# A nanobody against a Gordionus LAMTOR3 homolog

The target was ragulator complex protein LAMTOR3 homolog isoform X1, from Gordionus sp. m RMFG-2023: MELENILKSFVTNHKNLHAIIYHDKEGIIILKAFDQAITENIITIDFLNIFNLSTHQINKIGMGDIKKLLITLKNYQIIQFNKDKVILTAIISKNSNMGFFLNLDEELNELSSLLQSFV

The starting nanobody was: QVQLQESGGGLVAAGGSLRLSCAASGNISGILIYGWYRQAPGKERELVASILGKGLTDYADSVKGRFTISRDNAKNTVYLAMASLKPEDTAVYYCAAARPEAIKSYRIPESYYGYWGQGTQVTVSS

Modelled complex:
């Protein structure tokens, strides 16, 4: 079994989902899958680390941890899910309703749980 | 301890279909990954399909589009639906299971499966 192949199939089977990236809090990639709409050079440590930087600033307010970070860009929509030791980042087409993806992470809960055991 | 029991094997004509079952019993609450392996005479045992959790699946290229792995959590049973069977699908089919703590790699080799069934014979006649 190759976990990367499972993740590739997941992306292929979800309309308007272009990338799924598991990474740690510093932005180090654990697993990734993306389709032809995404070039790998967009997926940088600086981009993935937005969740950690945002969490750091929000913690100063004292209102708890970020569960989800939603970002709407000109050409993409992005969701970062807090899965405890790992972060799940999804890149979604600009034309999709973000609401369809707000709980996307639940379809991957078992994979998220497994990957936490590696970090 | 975990017990895995396969059933549903037999003789089938080429182009036919079979469904294999793997009933899991014992201390199964921590099992995350199930797999179907097969071994033809004189060949190494190979992965056919695997399922992570309730629906994340992987398939060998030789069976993609013909075989479907699925799981019924209420019955603690894993299935392999086999369609468009070919003589090269003739093998003993084994059910295997792994707990997450046994898995130390993003590529999960056969050696990480700690529990195995006894196997069921599938024979595809030409």
């Amino acid at each position: 079994m190759e976990l990367e192949n499972i993740l590739k199939s997941f992306v292929t089977n979800h309309k308007n989902l272009h990338a799924i990236i598991y990474h740690d809090k510093e932005g180090i990639i654990i697993l990734k899958a993306f389709d032809q709409a995404i070039t790998e050079n967009i997926i940088t440590i600086d981009f993935l680390n937005i969740f950690n930087l945002s969490t750091h600033q929000i913690n100063k307010i004292g209102m708890g941890d970020i569960k989800k970070l939603l970002i709407t860009l000109k050409n993409y929509q992005i969701i970062q899910f807090n899965k405890d030791k790992v972060i799940l980042t999804a890149i979604i087409s600009k034309n999709s309703n973000m609401g369809f993806f707000l709980n996307l992470d639940e379809e991957l809960n078992e994979l998220s749980s497994l990957l936490q055991s590696f970090v | 301890q975990v017990q895995l029991q396969e059933s549903g094997g037999g003789l089938v004509a080429a182009g036919g279909s079979l469904r294999l079952s793997c009933a899991a019993s014992g201390n199964i609450s921590g099992i995350l990954i199930y797999g179907w392996y097969r071994q033809a005479p004189g060949k190494e045992r190979e992965l056919v399909a695997s399922i992570l959790g309730k629906g994340l699946t992987d398939y060998a290229d030789s069976v993609k589009g013909r075989f479907t792995i699925s799981r019924d959590n209420a019955k603690n049973t894993v299935y392999l639906a086999m369609a468009s069977l070919k003589p090269e699908d003739t093998a003993v089919y084994y059910c295997a299971a792994a707990r997450p703590e046994a898995i130390k790699s993003y590529r999960i080799p056969e050696s990480y499966y700690g529990y195995w069934g006894q196997g069921t014979q599938v024979t595809v006649s030409s």

The site combined the target's N-terminal residues, M1 to L3, with the helix that follows them, the strand residues I30 and L31, and a helical stretch near the C-terminus. That stretch offered L108, L111, L114, L115 and F118, along with the acidic E110. Both chains are numbered sequentially, without an antibody numbering scheme.

All structures, and every verdict on whether a mutation helped, hurt or left binding alone, were computed rather than measured. Each mutant was made from and compared with the working design, the best one up to that point.

## The CDR loops along the target's helices

L52G + K54Y changed two CDR2 residues: L52, which rested on target L111, and K54, which grazed target E110. The mutant ranked far worse than the start and could not be placed reliably on the target. Glycine removes a hydrophobic side chain and loosens the backbone, a plausible cause, though the tyrosine may have contributed.

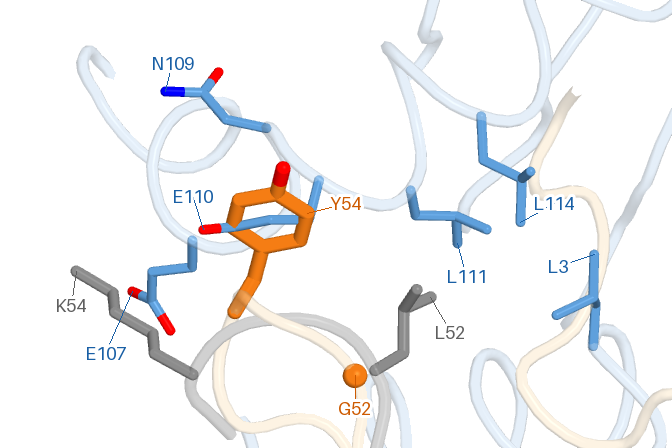
L52G + K54Y laid onto the earlier pose, with old side chains in gray, new ones in orange and target residues, including E110 and L111, in blue. Each close-up shows one of several predicted models, with close polar atoms joined by dashes; the discussion ignores those that don't recur across predictions.

P100R replaced a CDR3 proline that only just reached target L114. This ranked far better and became the working design. The arginine lay against target S113 and hydrogen-bonded to both its side chain and its backbone. A long hydrogen-bond donor probably reached polar groups that proline could not use.

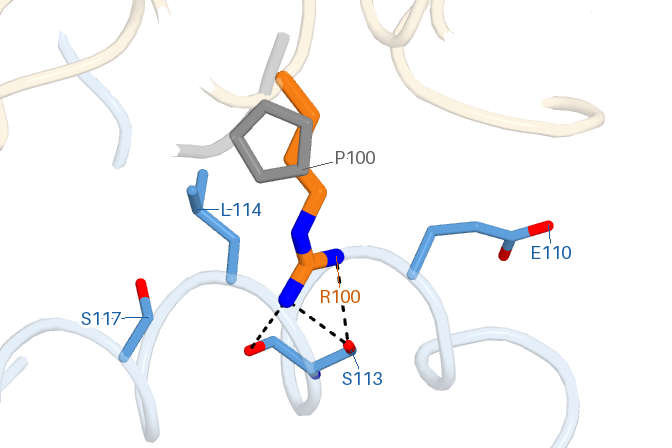
P100R beside target E110, S113, L114 and S117.

In CDR1, L32R altered a leucine that sat against target E110 and L114. It ranked far worse, and no dependable pose emerged. Arginine might seem a natural partner for the glutamate, but the position more likely needed a compact nonpolar group against L114.

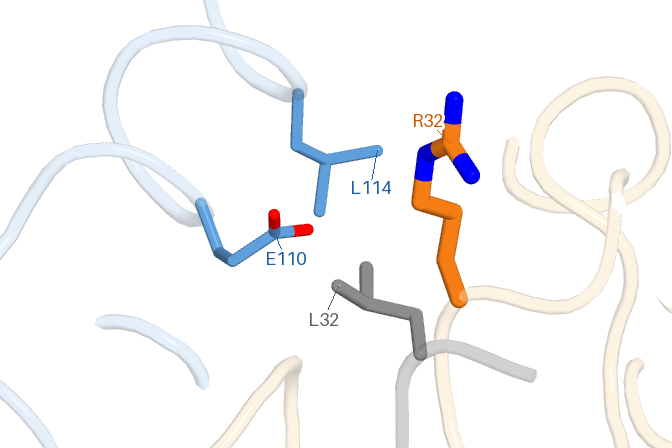
L32R with target E110 and L114.

D58E + R100F lengthened the CDR2 aspartate, which by now touched target N5 and hydrogen-bonded to S9, and replaced the arginine bonded to target S113. The pair ranked far worse, leaving the binding mode uncertain. A phenylalanine side chain cannot make those bonds to S113, but its effect could not be separated from the glutamate's.

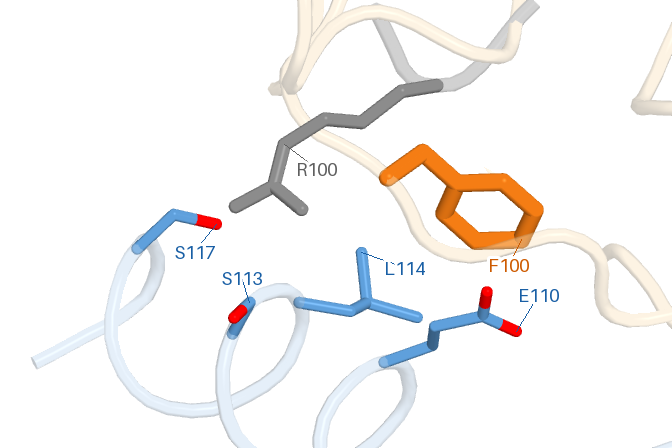
R100F near target S113 and L114.

L32T + L56E made two leucines polar, L32 on target E110 and L114, and L56 of CDR2 on target I6, F10 and L108. The result ranked far worse and gave no trustworthy complex. Either mutation could have spoiled a hydrophobic contact, and a carboxylate is particularly costly to bury.

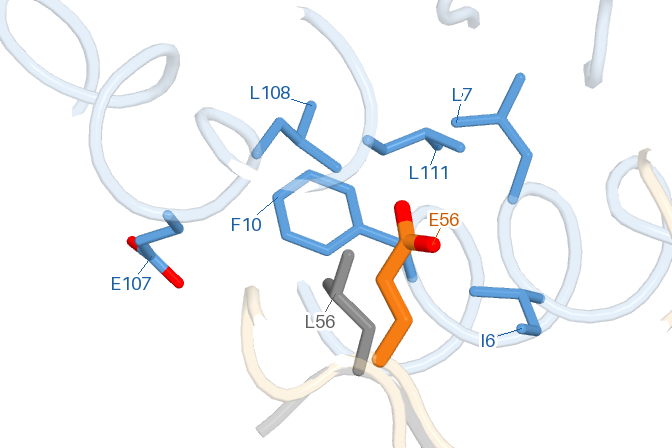
L56E laid onto the earlier pose, among target residues including I6, F10 and L108.

## CDR3 and the two ends of the target chain

Y106P removed a tyrosine whose side chain lay against target I30, L31, L115 and F118, and whose backbone hydrogen-bonded to that of target L3. The mutant ranked about the same, and the tyrosine stayed. Proline kept the backbone bond and the contacts with L31 and F118. Elsewhere, binder K54 and D58 gained hydrogen bonds to target E110 and E2 respectively, while R100 lost its packing on target S113. The aromatic ring was apparently dispensable, although those gains may have offset a loss.

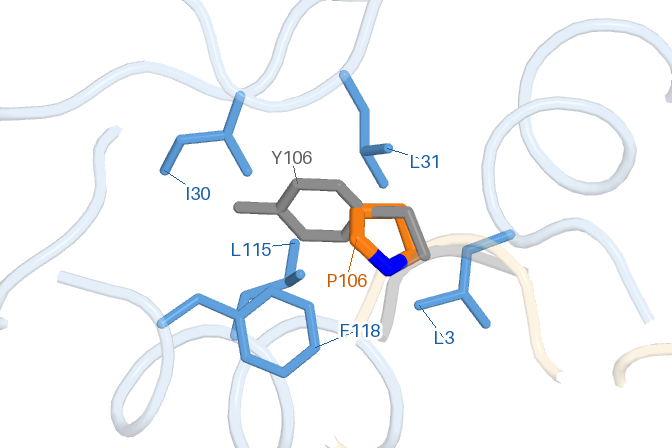
Y106P with target L3, I30, L31, L115 and F118.

R100K + Y112D exchanged the arginine on target S113 for lysine, and a CDR3 tyrosine with no lasting target contact for aspartate. It ranked better, and both mutations were carried forward. K100 still hydrogen-bonded to S113, though not to its backbone, and now leaned on target L114. D112 made no stable contact, while binder D58 gained one with target I6. Lysine seemed to preserve the role of a long donor, but neither mutation could be credited alone.

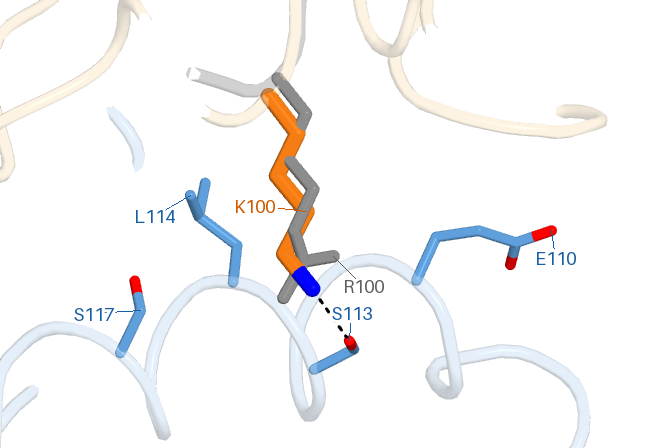
R100K next to target S113 and L114.

R99E reversed the charge of a CDR3 residue that had no persistent contact with the target. The design ranked worse. The glutamate did not engage the target either, yet binder D58 lost its hold on target N5, I6 and S9. The effect was presumably indirect, since contacts at position 99 did not explain it.

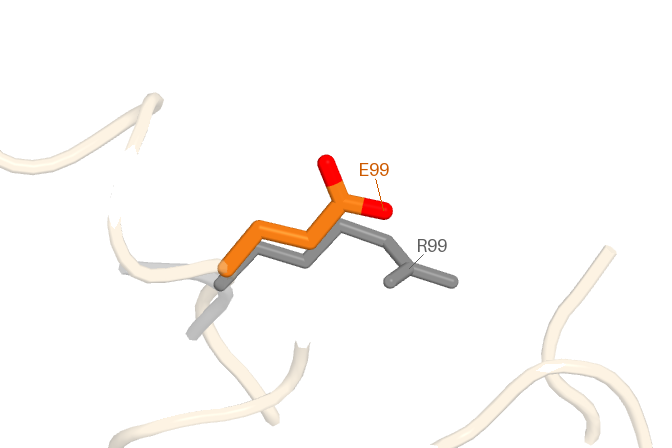
R99E, with no target residue near enough to be drawn.

R107Y + Y113F changed a CDR3 arginine that lay against target E2 and formed a salt bridge with it, plus a tyrosine that brushed target M1. This mutant ranked better and took over as the working design. Y107 gave up the salt bridge but covered both M1 and E2, while F113 remained marginal. Broader packing on the target's N-terminus may have outweighed the ion pair, though a contribution from F113 could not be excluded.

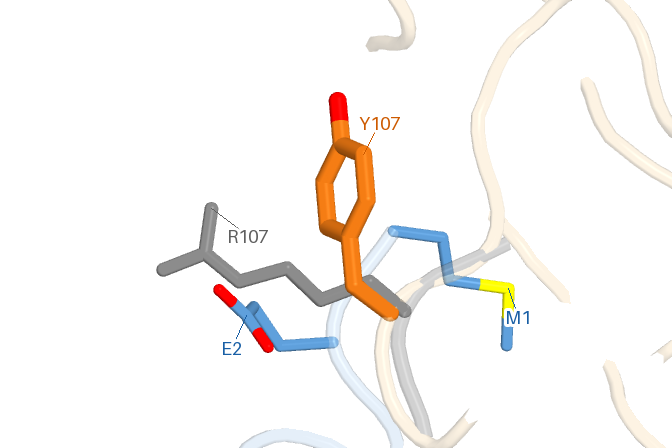
R107Y against target M1 and E2.

## The hydrophobic surface and its rim

L56E + Y107F put a charge in place of the leucine on target I6, F10 and L108, and took the hydroxyl off the tyrosine on target M1 and E2. Together they ranked far worse. F107 kept the tyrosine's partners. E56 still touched I6 and L108 but lost F10 and came close to the like charge of target E110, and binder D58 lost its bond to target S9. The glutamate was the likelier cause, being poorly suited to a greasy patch with an acidic edge.

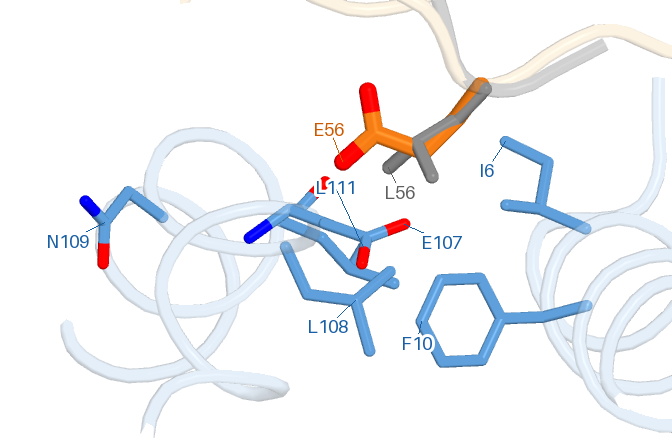
L56E among target I6, F10, E107, L108 and L111.

L32P + I103Y altered two residues that met target L114, the CDR1 leucine, which also touched target E110, and a CDR3 isoleucine. The mutant ranked far worse, with no convincing placement. Proline may have distorted CDR1, or tyrosine may have crowded the helix.

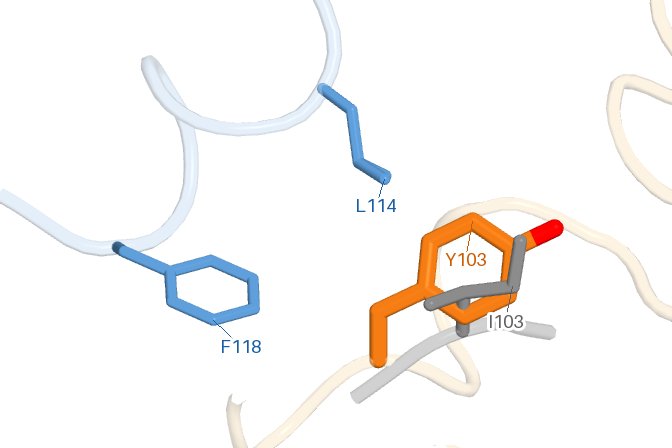
I103Y beside target L114 and F118.

L32N swapped the leucine on target E110 and L114 for a polar residue of similar size. That alone made the design rank far worse. Asparagine lost L114 and only skimmed E110, and a new bond from binder K100 to the backbone of target S113 did not compensate. Taken with L32R, this suggested that position 32 depended on hydrophobic packing.

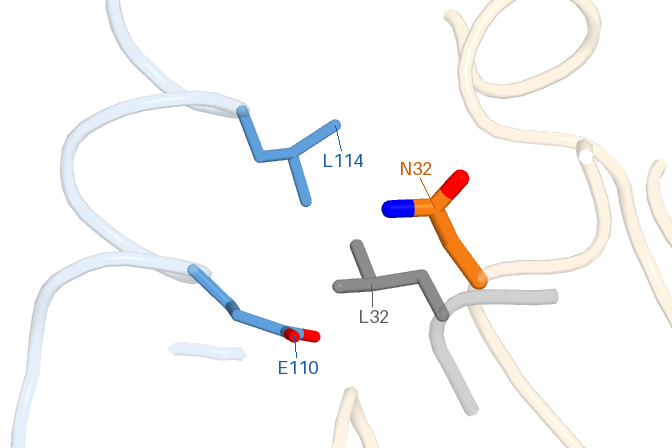
L32N near target E110 and L114.

L52P + L56M replaced both CDR2 leucines, L52 then resting on target E110 and L111, and L56 on target I6, F10 and L108. The combination ranked far worse and yielded no reliable pose. Methionine is a mild substitute for leucine, so backbone strain from proline was the more obvious suspect, but neither was tested alone.

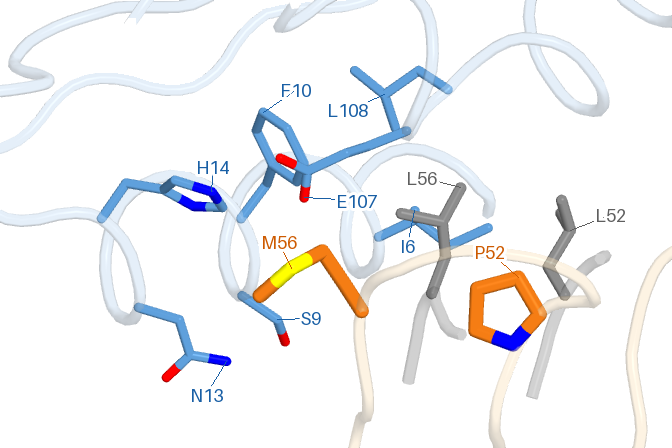
L52P + L56M with target residues including I6, F10 and L108.

In CDR3, I103V + Y106M trimmed the isoleucine on target L114 and replaced the tyrosine on target I30, L31, L115 and F118. The ranking hardly moved, and neither mutation was kept. Valine still reached L114. Methionine held L115, F118 and the backbone bond to target L3, and binder L52 picked up target M1. As with proline, keeping that backbone bond and some nonpolar contact seemed to suffice at position 106.

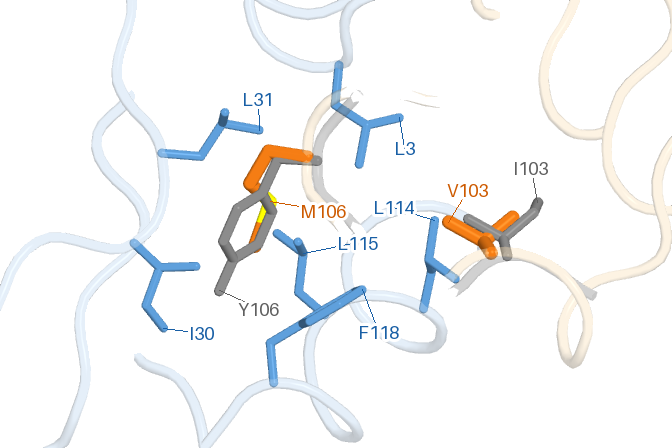
I103V + Y106M with target L3, I30, L31, L114, L115 and F118.

## CDR2 between the helices

L52A + T57F shortened the leucine on target E110 and L111 and enlarged a threonine that lightly touched target I6 and S9. This ranked far worse. Alanine had no lasting contact, and phenylalanine made only glancing ones with target I6, S9 and N13. Added bulk at the edge apparently could not replace the leucine's packing, in line with the other mutants that lost L52.

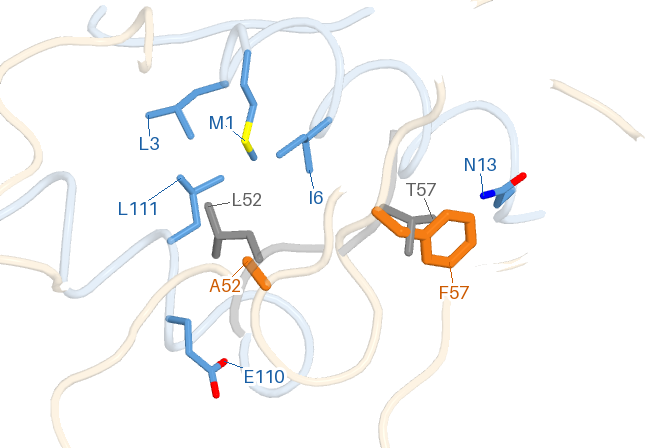
L52A + T57F near target I6, N13, E110 and L111.

L56F + K104R put an aromatic ring where leucine met target I6, F10 and L108, and changed a CDR3 lysine that grazed target F118. The mutant ranked far worse. F56 kept the leucine's partners and added target E107, while R104 stayed peripheral. However, binder L52 shifted from target E110 and L111 to M1 and I6, and D58 traded its bond to target S9 for one to N5. The larger ring probably pushed CDR2 out of position, although it was not tested separately.

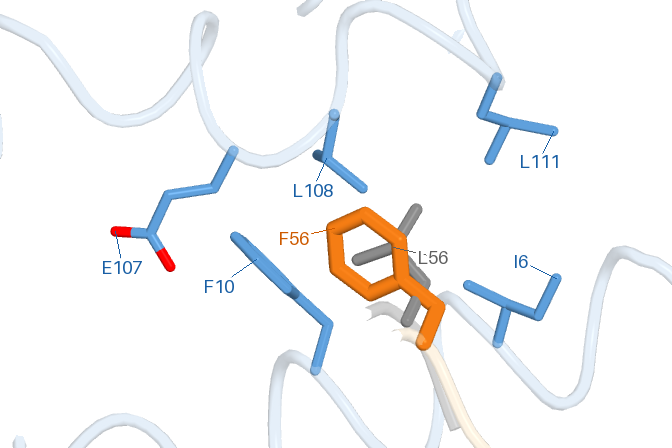
L56F among target I6, F10, E107, L108 and L111.

G53N added a side chain to a CDR2 glycine in slight contact with target E110. It ranked far worse. The backbones of binder N53 and K54 both gained hydrogen bonds to E110, but L52 left target L111 and picked up I6. Glycine may have allowed the loop shape that seated L52, and the new bonds evidently did not make up for the change.

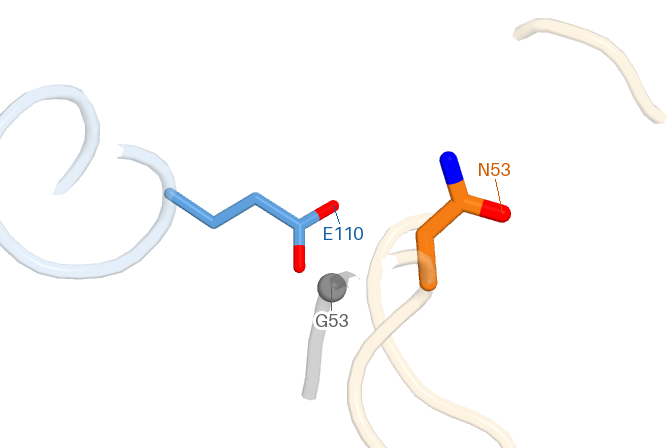
G53N beside target E110.

## The interface as a whole

The best design carried P100K + R107Y + Y112D + Y113F, all in CDR3. It ranked far better than the start, and its interface was predicted with confidence.

Its sequence was: QVQLQESGGGLVAAGGSLRLSCAASGNISGILIYGWYRQAPGKERELVASILGKGLTDYADSVKGRFTISRDNAKNTVYLAMASLKPEDTAVYYCAAARKEAIKSYYIPESDFGYWGQGTQVTVSS

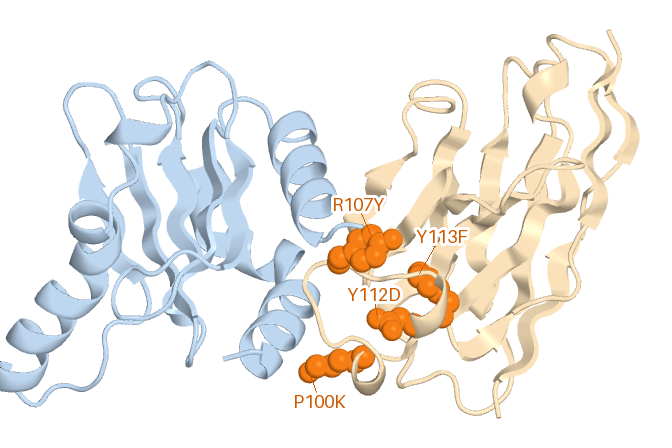
The final complex, with the target in pale blue, the binder in pale orange and side chains that differ from the start as orange spheres.

The predictions favored three binder leucines against the target's helices: L32 on E110 and L114, L52 on E110 and L111, and L56 on I6, F10 and L108. The evidence was cleanest for L32, since the other two were only mutated in pairs. Around them, the preferred arrangement had glycine at 53, D58 bonded to target S9, and a long, positively charged donor at 100 reaching target S113.

At the target's N-terminus, the favored design laid Y107 over M1 and E2 and made backbone bonds from binder Y106 to target L3 and from binder I108 to target M1. Binder I33, L47 and S50 also lined M1, but like I108 they were never varied. Position 106 tolerated proline or methionine, the latter alongside valine at 103.

The predictions argued against polar residues at binder position 32, small residues or proline at 52, asparagine at 53, an acid or a bulky ring at 56, and glutamate at 99. Extra hydrogen bonds did not rescue predicted binding when the leucine packing was lost.